# Reading an antibody interface, mutation by mutation

The starting design is an antibody Fv modelled against a bacterial polymerase nucleotidyl transferase domain-containing protein.

Target: MPILTEEQVLSFIKTHKDDFHERYGVHRIGLFGSFARKEQTEASDVDIAIEMEPEKKNIHNFLAFKRHLEKELGRKVDLGIEGALKLEARKFIEKEIVYV

Starting design: VH: EVQLVQSGAEVKKPGASVKVSCKASGYYFTLFWMHWVRQAPGQGLEWIGGIFPQYGITKYRRKFQGRVTMTADTSTSTVYMELSSLRSEDTAVYYCTRDIAMFPGSGYEYWGQGTLVTVSS VL: DVQVTQSPSSLSASVGDRVTITCRSSQSVEDSFGGNYLSWYLHKPGKAPQLLIYGADILDSGVPDRFSGSGSGTDFTLTISSLQPEDFATYYCLQTGDDSDTFGQGTKVEIK

Folding the sequences together gives this model.
Amino acid sequence: MPILTEEQVLSFIKTHKDDFHERYGVHRIGLFGSFARKEQTEASDVDIAIEMEPEKKNIHNFLAFKRHLEKELGRKVDLGIEGALKLEARKFIEKEIVYV
Amino acid sequence: EVQLVQSGAEVKKPGASVKVSCKASGYYFTLFWMHWVRQAPGQGLEWIGGIFPQYGITKYRRKFQGRVTMTADTSTSTVYMELSSLRSEDTAVYYCTRDIAMFPGSGYEYWGQGTLVTVSS
Amino acid sequence: DVQVTQSPSSLSASVGDRVTITCRSSQSVEDSFGGNYLSWYLHKPGKAPQLLIYGADILDSGVPDRFSGSGSGTDFTLTISSLQPEDFATYYCLQTGDDSDTFGQGTKVEIK
Repeated sequence: MPILTEEQVLSFIKTHKDDFHERYGVHRIGLFGSFARKEQTEASDVDIAIEMEPEKKNIHNFLAFKRHLEKELGRKVDLGIEGALKLEARKFIEKEIVYV
Repeated sequence: EVQLVQSGAEVKKPGASVKVSCKASGYYFTLFWMHWVRQAPGQGLEWIGGIFPQYGITKYRRKFQGRVTMTADTSTSTVYMELSSLRSEDTAVYYCTRDIAMFPGSGYEYWGQGTLVTVSS
Repeated sequence: DVQVTQSPSSLSASVGDRVTITCRSSQSVEDSFGGNYLSWYLHKPGKAPQLLIYGADILDSGVPDRFSGSGSGTDFTLTISSLQPEDFATYYCLQTGDDSDTFGQGTKVEIK
């Protein structure tokens, strides 16, 4: 069975980036974790970090975006706000994150 | 795949302490709040507290403040809940559960299998 | 301390019935931009709770679309449009909008 790839996730994000901004206020989006390392399995969650425009940054828009990504990708998505991570955590992720 | 595997059932006497473990795998352990929730026989679900493993930041329900301690070991991706001065009403199934997202207050998505703690004289 | 009250505490229903459960929080769980810190769970004896709905109205992956959530602020509703045999369980709402997470007392849905 085909396993979802880094390239498929990045292509999906790139194609829909303007819609994500308009609907959810997402202005920065990056892929990290096993998909960014090309170590993903059929069971792997997709790890994504974002930044949102302040006027759209609320719990509902954030969670609605998470669910939207899951429906489109057919996988669970672990979503976070990059600016909410502590600097030390961000440095750890920066070694592998791929921005679109 | 996210998994939360808890330690086995415990039988304790009143006045003792219990320490329940929850080993996490399949995600970035330090980036998600982990919570402990219990259910006593015939009762509803009750939140006990939570921990953010990165810095060991904890929050506890007021009723448990002073009796509960939550810790995390990032080297083993394991959280612990210790409840002291046990009473018979602490008899319950104890669950660990992880937040839906790397965003506090998102709700709980993944649950451990539960650990029965029985407090009897 | 936020109190969360569900209504009813229990109900009897038949397969195919429409079921409505309400959840009331003593304080608003809505953030400044209209997002609500409220989720719904299904719980069966001997199993861990299962997430159904988060953000008040977002259906979790794999949850049938007969489940829906609505409401804002202090008043929330879970609806099951056509009850199925696997839906007989106890349902809980959870507020997560302050430093203390609070479950409702639960609503037991039983076979009529």

Binder residues carry H: (heavy chain) or L: (light chain), and target residues have no prefix. Numbering runs sequentially along each chain.

CDR-H3 lies between the target's D78–G80 strand and the helix bearing I59, F62 and K66. The light chain meets that same helix, CDR-H1 rests near F32 and R37, and CDR-H2 reaches K86.

All structures and outcomes here are computed, not measured. Each round tests a mutation on the incumbent, the best design so far.

## The base of CDR-H3 and CDR-H1

Round 1. Does H:Y110N weaken or strengthen association with the target?

Prediction: It strengthens it, and the variant becomes the incumbent. This CDR-H3 tyrosine only grazes D45 and K76, and asparagine makes no lasting contact. The benefit may be indirect: H:A101 now meets K66, while H:E109 and L:D60 no longer sit near the like-charged E70.

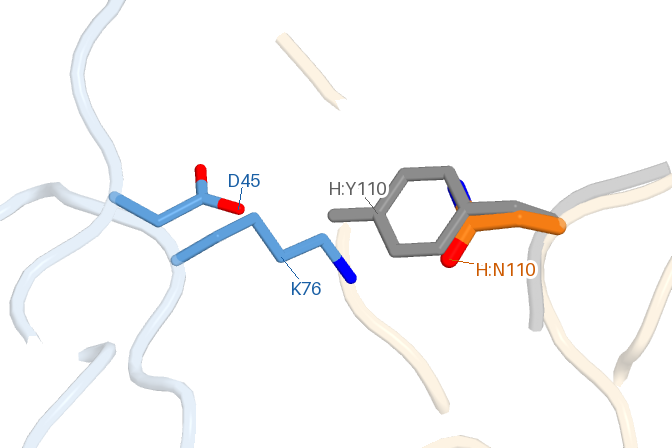
H:Y110N near D45 and K76, with the old side chain gray, the new one orange and target residues blue. Here and below, any dashes link polar atoms that lie close in one sampled model; the description keeps to bonds found in a majority of the models.

Round 2. What is the net effect of H:Y28N on binding?

Prediction: A net loss. The CDR-H1 tyrosine lies against F32, G33, D47 and F92 and hydrogen-bonds to R37 and E96. Asparagine is probably too short to span them, and the variant cannot be placed reliably.

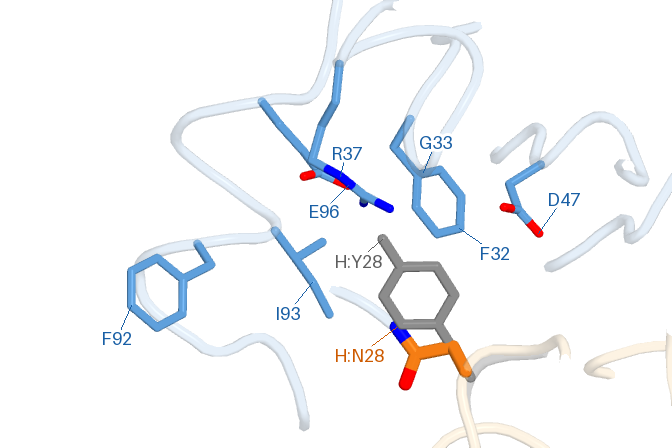
H:Y28N with F32, G33, R37, D47, F92 and E96.

Round 3. How does H:Y27N affect binding strength?

Prediction: It decreases. This CDR-H1 position trades a glancing contact with D78 for one with R37. Elsewhere, H:L31 gains L85 and H:M102 loses D78, so the tyrosine may help position its neighbours.

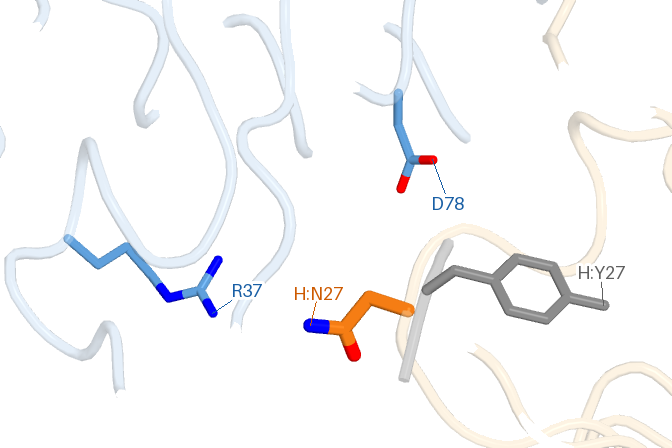
H:Y27N with R37 and D78.

## The tip of CDR-H3 and CDR-L2

Round 4. Does H:F103P hurt or help binding?

Prediction: It hurts badly. The CDR-H3 phenylalanine covers hydrophobic I59, F62 and I81. Proline removes the aromatic ring and may distort the loop, and no dependable binding mode emerges.

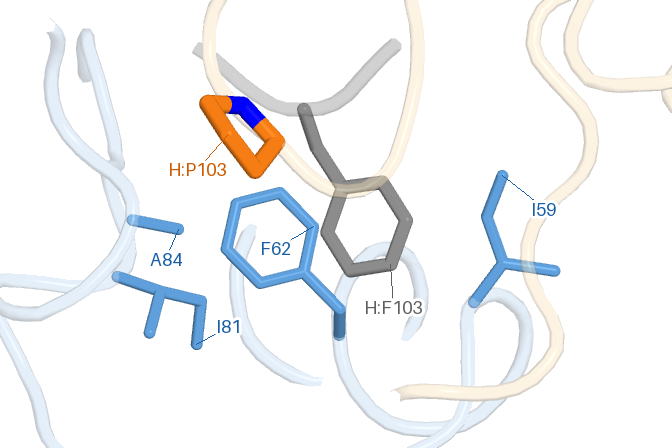
H:F103P with I59, F62, I81 and A84.

Round 5. Is H:M102L worth synthesizing for tighter binding?

Prediction: No, it probably binds far worse. Methionine fits against F32, D78, L79 and G80, its backbone hydrogen-bonded to that of L79. With leucine, also hydrophobic but branched, the pose is uncertain, suggesting that shape matters here.

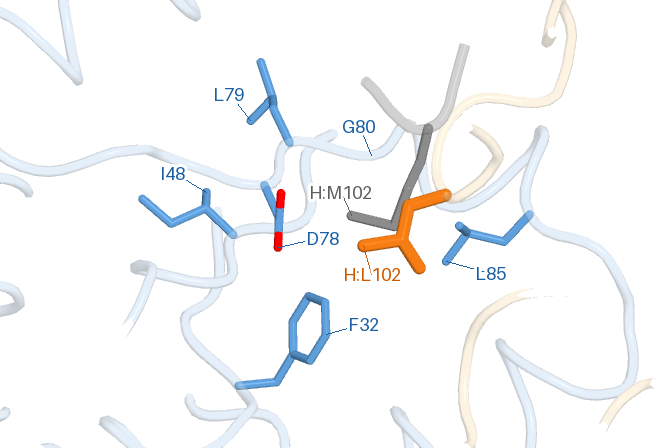
H:M102L with F32, D78, L79 and G80.

Round 6. Does L:I58T weaken the interaction?

Prediction: Yes, greatly. This CDR-L2 isoleucine nestles among H60, L63, A64 and R67 on the helix. Smaller, polar threonine probably covers that surface poorly, and the complex has no convincing arrangement.

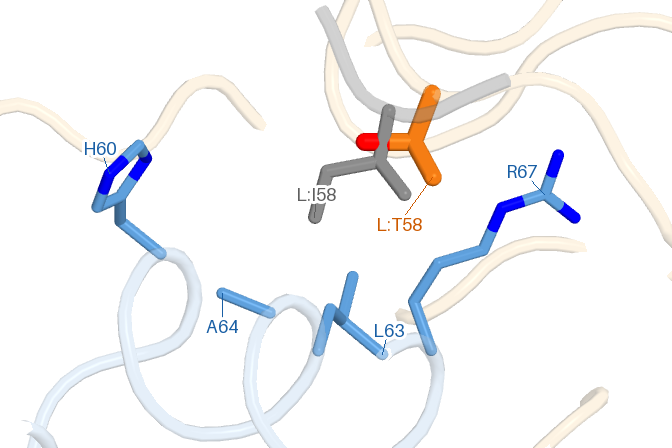
L:I58T with H60, L63, A64 and R67.

Round 7. Does H:M102K weaken or strengthen association?

Prediction: It weakens it sharply. Methionine's fit along the strand gives way to an unreliable pose. Lysine is also long and unbranched, but burying its charge is likely costly.

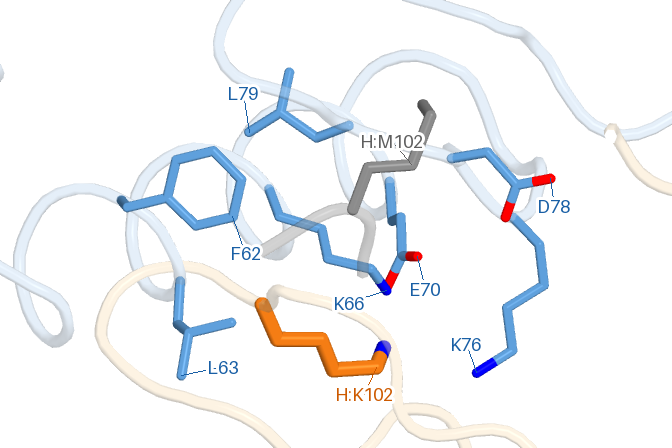
H:M102K laid onto the earlier design's pose, with F62, K66, D78 and L79.

## CDR-H2, CDR-L1 and the CDR-H3 tip

Round 8. What is the net effect of H:I57E on binding?

Prediction: A net gain, and the mutation is carried forward. The CDR-H2 isoleucine has no persistent partner, whereas glutamate forms a salt bridge with K86. That charge pairing plausibly explains the gain.

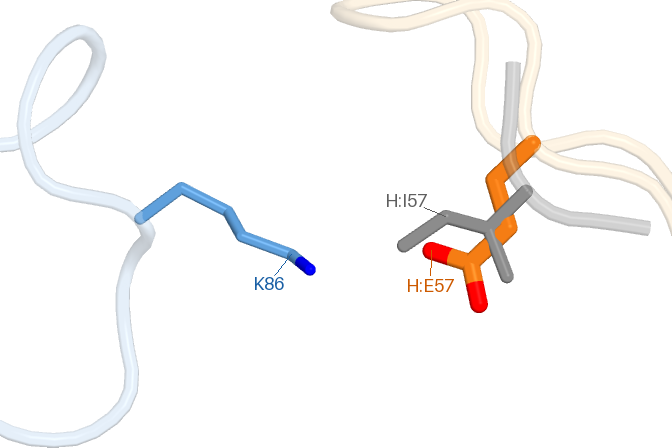
H:I57E with K86.

Round 9. What does L:F33D do to binding strength?

Prediction: It stays about the same, and the incumbent stands. Both residues rest against N58 and hydrogen-bond to it through their backbone, so this CDR-L1 contact seems not to need the ring.

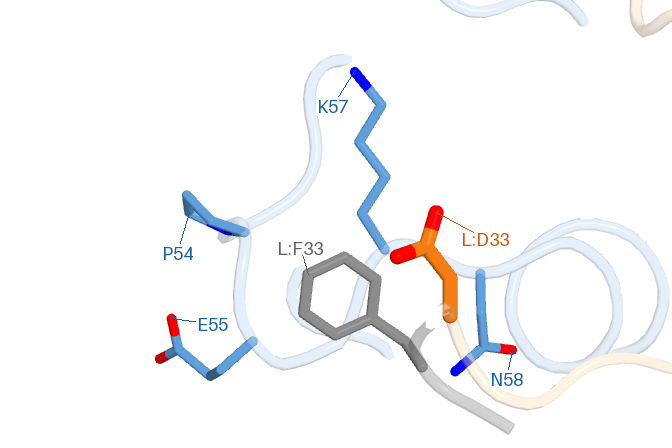
L:F33D with P54, E55, K57 and N58.

Round 10. Does L:G35V hurt or help binding?

Prediction: It hurts severely. The CDR-L1 glycine skims N58, I59 and H60, and the valine variant finds no trustworthy placement. A branched side chain may crowd the target or strain the loop.

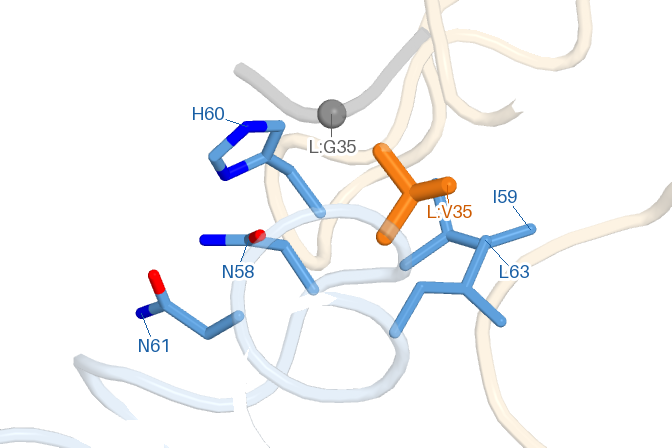
L:G35V laid onto the earlier design's pose, with N58, I59 and H60.

Round 11. With H:I57E in place, is H:M102L worth making for tighter binding?

Prediction: No, it again looks far weaker. Methionine still lies against F32 and the D78–G80 strand, while leucine leaves the pose in doubt. The added salt bridge apparently cannot compensate.

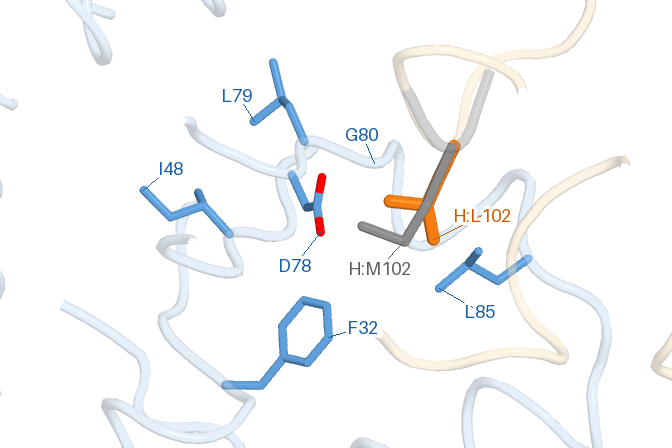
H:M102L with F32, I48, D78, L79, G80 and L85.

Round 12. Does H:Y55D weaken the interaction?

Prediction: No, it tightens, giving a new incumbent. The CDR-H2 tyrosine leans on K86 and E88. Aspartate stays against K86 and adds a salt bridge to it, the likely benefit, while H:Q54 takes up contact with E88.

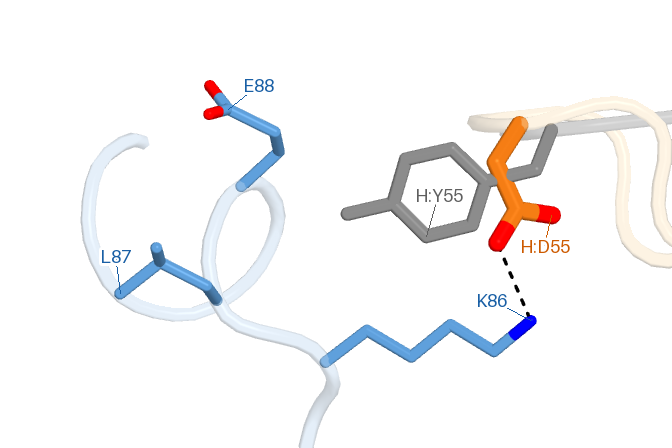
H:Y55D with K86, L87 and E88.

## Along the helix around L63

Round 13. Does L:I58Q weaken or strengthen association?

Prediction: It weakens it greatly. Glutamine hydrogen-bonds to H60 but gives up isoleucine's packing against H60, L63, A64 and R67. The polar bond seems a poor exchange for that snug fit.

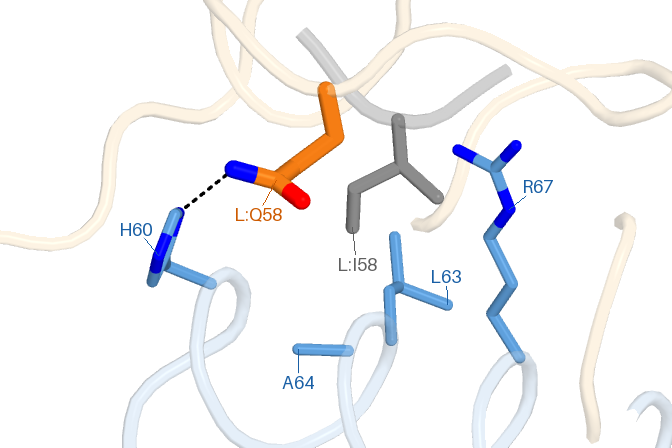
L:I58Q with H60, L63, A64 and R67.

Round 14. What is the net effect of H:S106L on binding?

Prediction: A large net loss. The CDR-H3 serine merely brushes L63, whereas leucine presses against I59, F62 and L63. However, H:A101 loses K66, H:F103 loses I81 and L:D31 loses N58. The extra bulk may push established contacts apart.

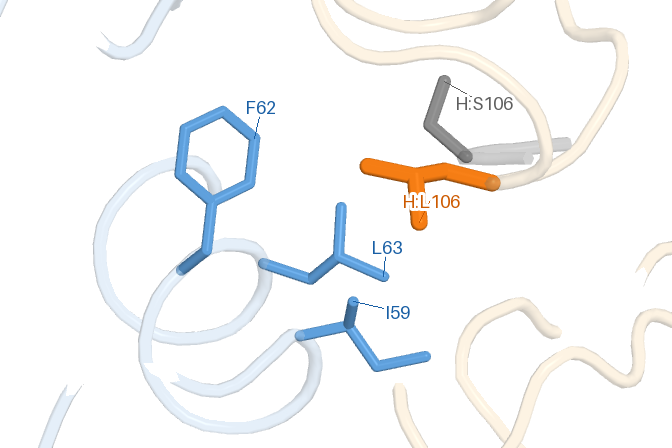
H:S106L with I59, F62 and L63.

Round 15. How does L:S61G affect binding strength?

Prediction: It is essentially unaffected, so the incumbent stays. This CDR-L2 serine lightly touches R67 and K76, and glycine still grazes R67. The hydroxyl appears to contribute little.

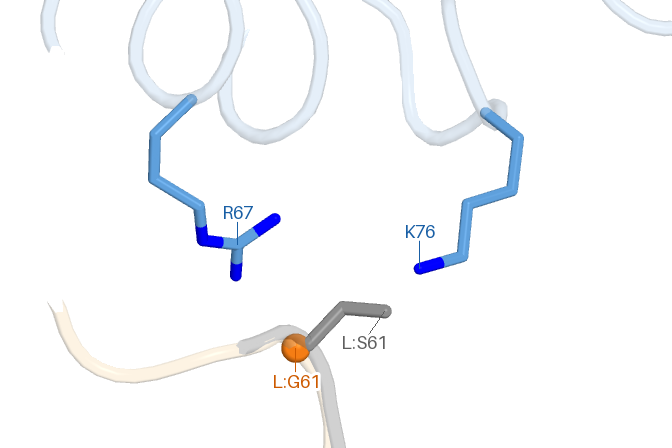
L:S61G with R67 and K76.

Round 16. Does L:I58F hurt or help binding?

Prediction: It hurts badly. Phenylalanine keeps contact with H60, L63 and A64 but loses R67, and the hydrogen bond from L:D57 to H60 disappears. Taken with threonine and glutamine, this suggests the site needs isoleucine's shape as well as its hydrophobicity.

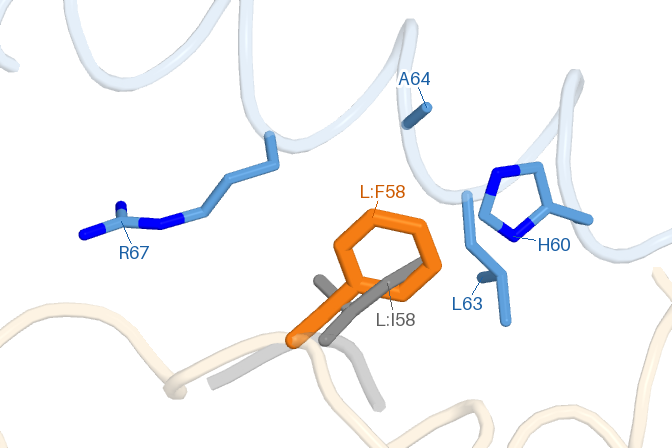
L:I58F with H60, L63, A64 and R67.

## The target loops at K86 and N58

Round 17. Is H:F52D worth synthesizing for tighter binding?

Prediction: Yes, it likely is, and it becomes the incumbent. The CDR-H2 phenylalanine simply rests against K86, while aspartate forms a salt bridge with it. Complementary charge again seems to suit this lysine better than a ring.

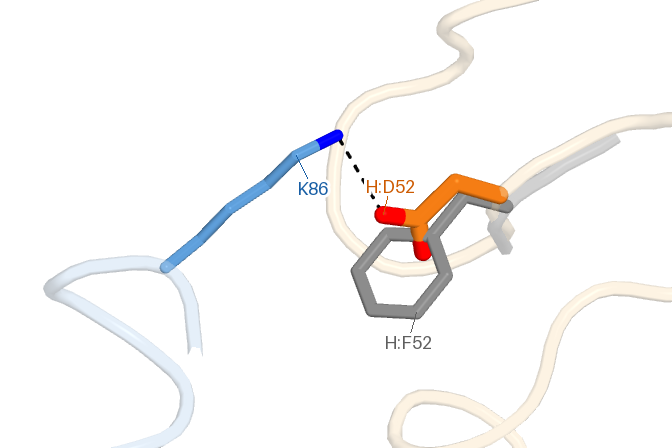
H:F52D with K86.

Round 18. Does L:D31A weaken the interaction?

Prediction: Yes, so aspartate stays. This CDR-L1 residue touches N58 and hydrogen-bonds to the I59 backbone, whereas alanine only sits against I59. The bond from L:F33 to N58 and the contact of H:A101 with K66 also go. These losses apparently outweigh a new hydrogen bond from H:Q54 to the A89 backbone and new packing of H:M102 against L85 and H:E109 against K76.

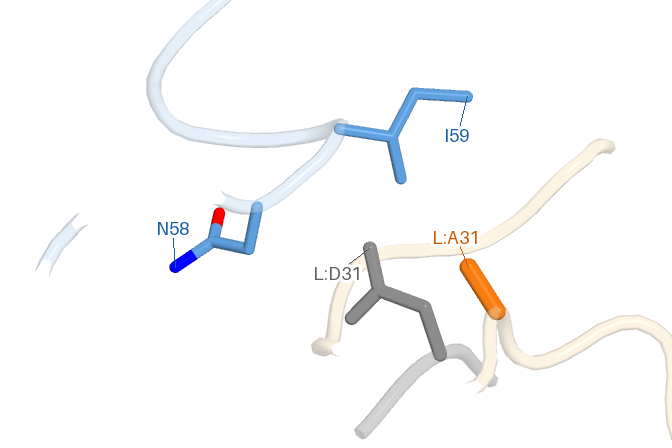
L:D31A with N58 and I59.

## The whole interface

The best design overall, from round 17, carries H:Y110N, H:I57E, H:Y55D and H:F52D. It is predicted to bind far better than the start, with a confidently modelled interface.

Final design: VH: EVQLVQSGAEVKKPGASVKVSCKASGYYFTLFWMHWVRQAPGQGLEWIGGIDPQDGETKYRRKFQGRVTMTADTSTSTVYMELSSLRSEDTAVYYCTRDIAMFPGSGYENWGQGTLVTVSS VL: DVQVTQSPSSLSASVGDRVTITCRSSQSVEDSFGGNYLSWYLHKPGKAPQLLIYGADILDSGVPDRFSGSGSGTDFTLTISSLQPEDFATYYCLQTGDDSDTFGQGTKVEIK

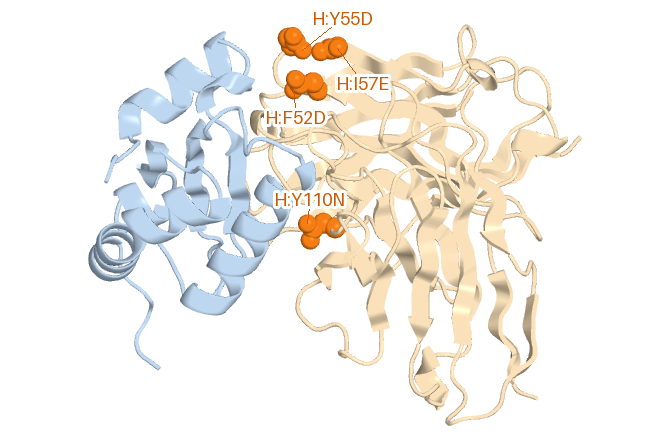
The final complex, with the target pale blue, the binder pale orange and side chains that differ from the start as orange spheres.

## What this target wants

The predictions favor a closely fitted hydrophobic centre: flexible, uncharged H:M102 along the strand, aromatic H:F103 against I59 and F62, and compact, branched L:I58 on the helix. In CDR-H1 they favor tyrosines, with H:Y28 combining packing and hydrogen bonds and H:Y27 perhaps acting as support.

Around that centre, they favor acidic H:D52, H:D55 and H:E57 facing K86, hydrogen-bonding L:D31 at the I59 backbone, and the smaller H:N110 over tyrosine. Salt bridges from H:R98 to D78, and from H:E109 and L:D60 to K76, also feature, though no round tests them.

L:F33 and L:S61 tolerate the substitutions tried. The predictions argue against adding bulk at L:G35 or H:S106, and against changing the shape or polarity of the central side chains, even when the replacement is hydrophobic or makes new contacts.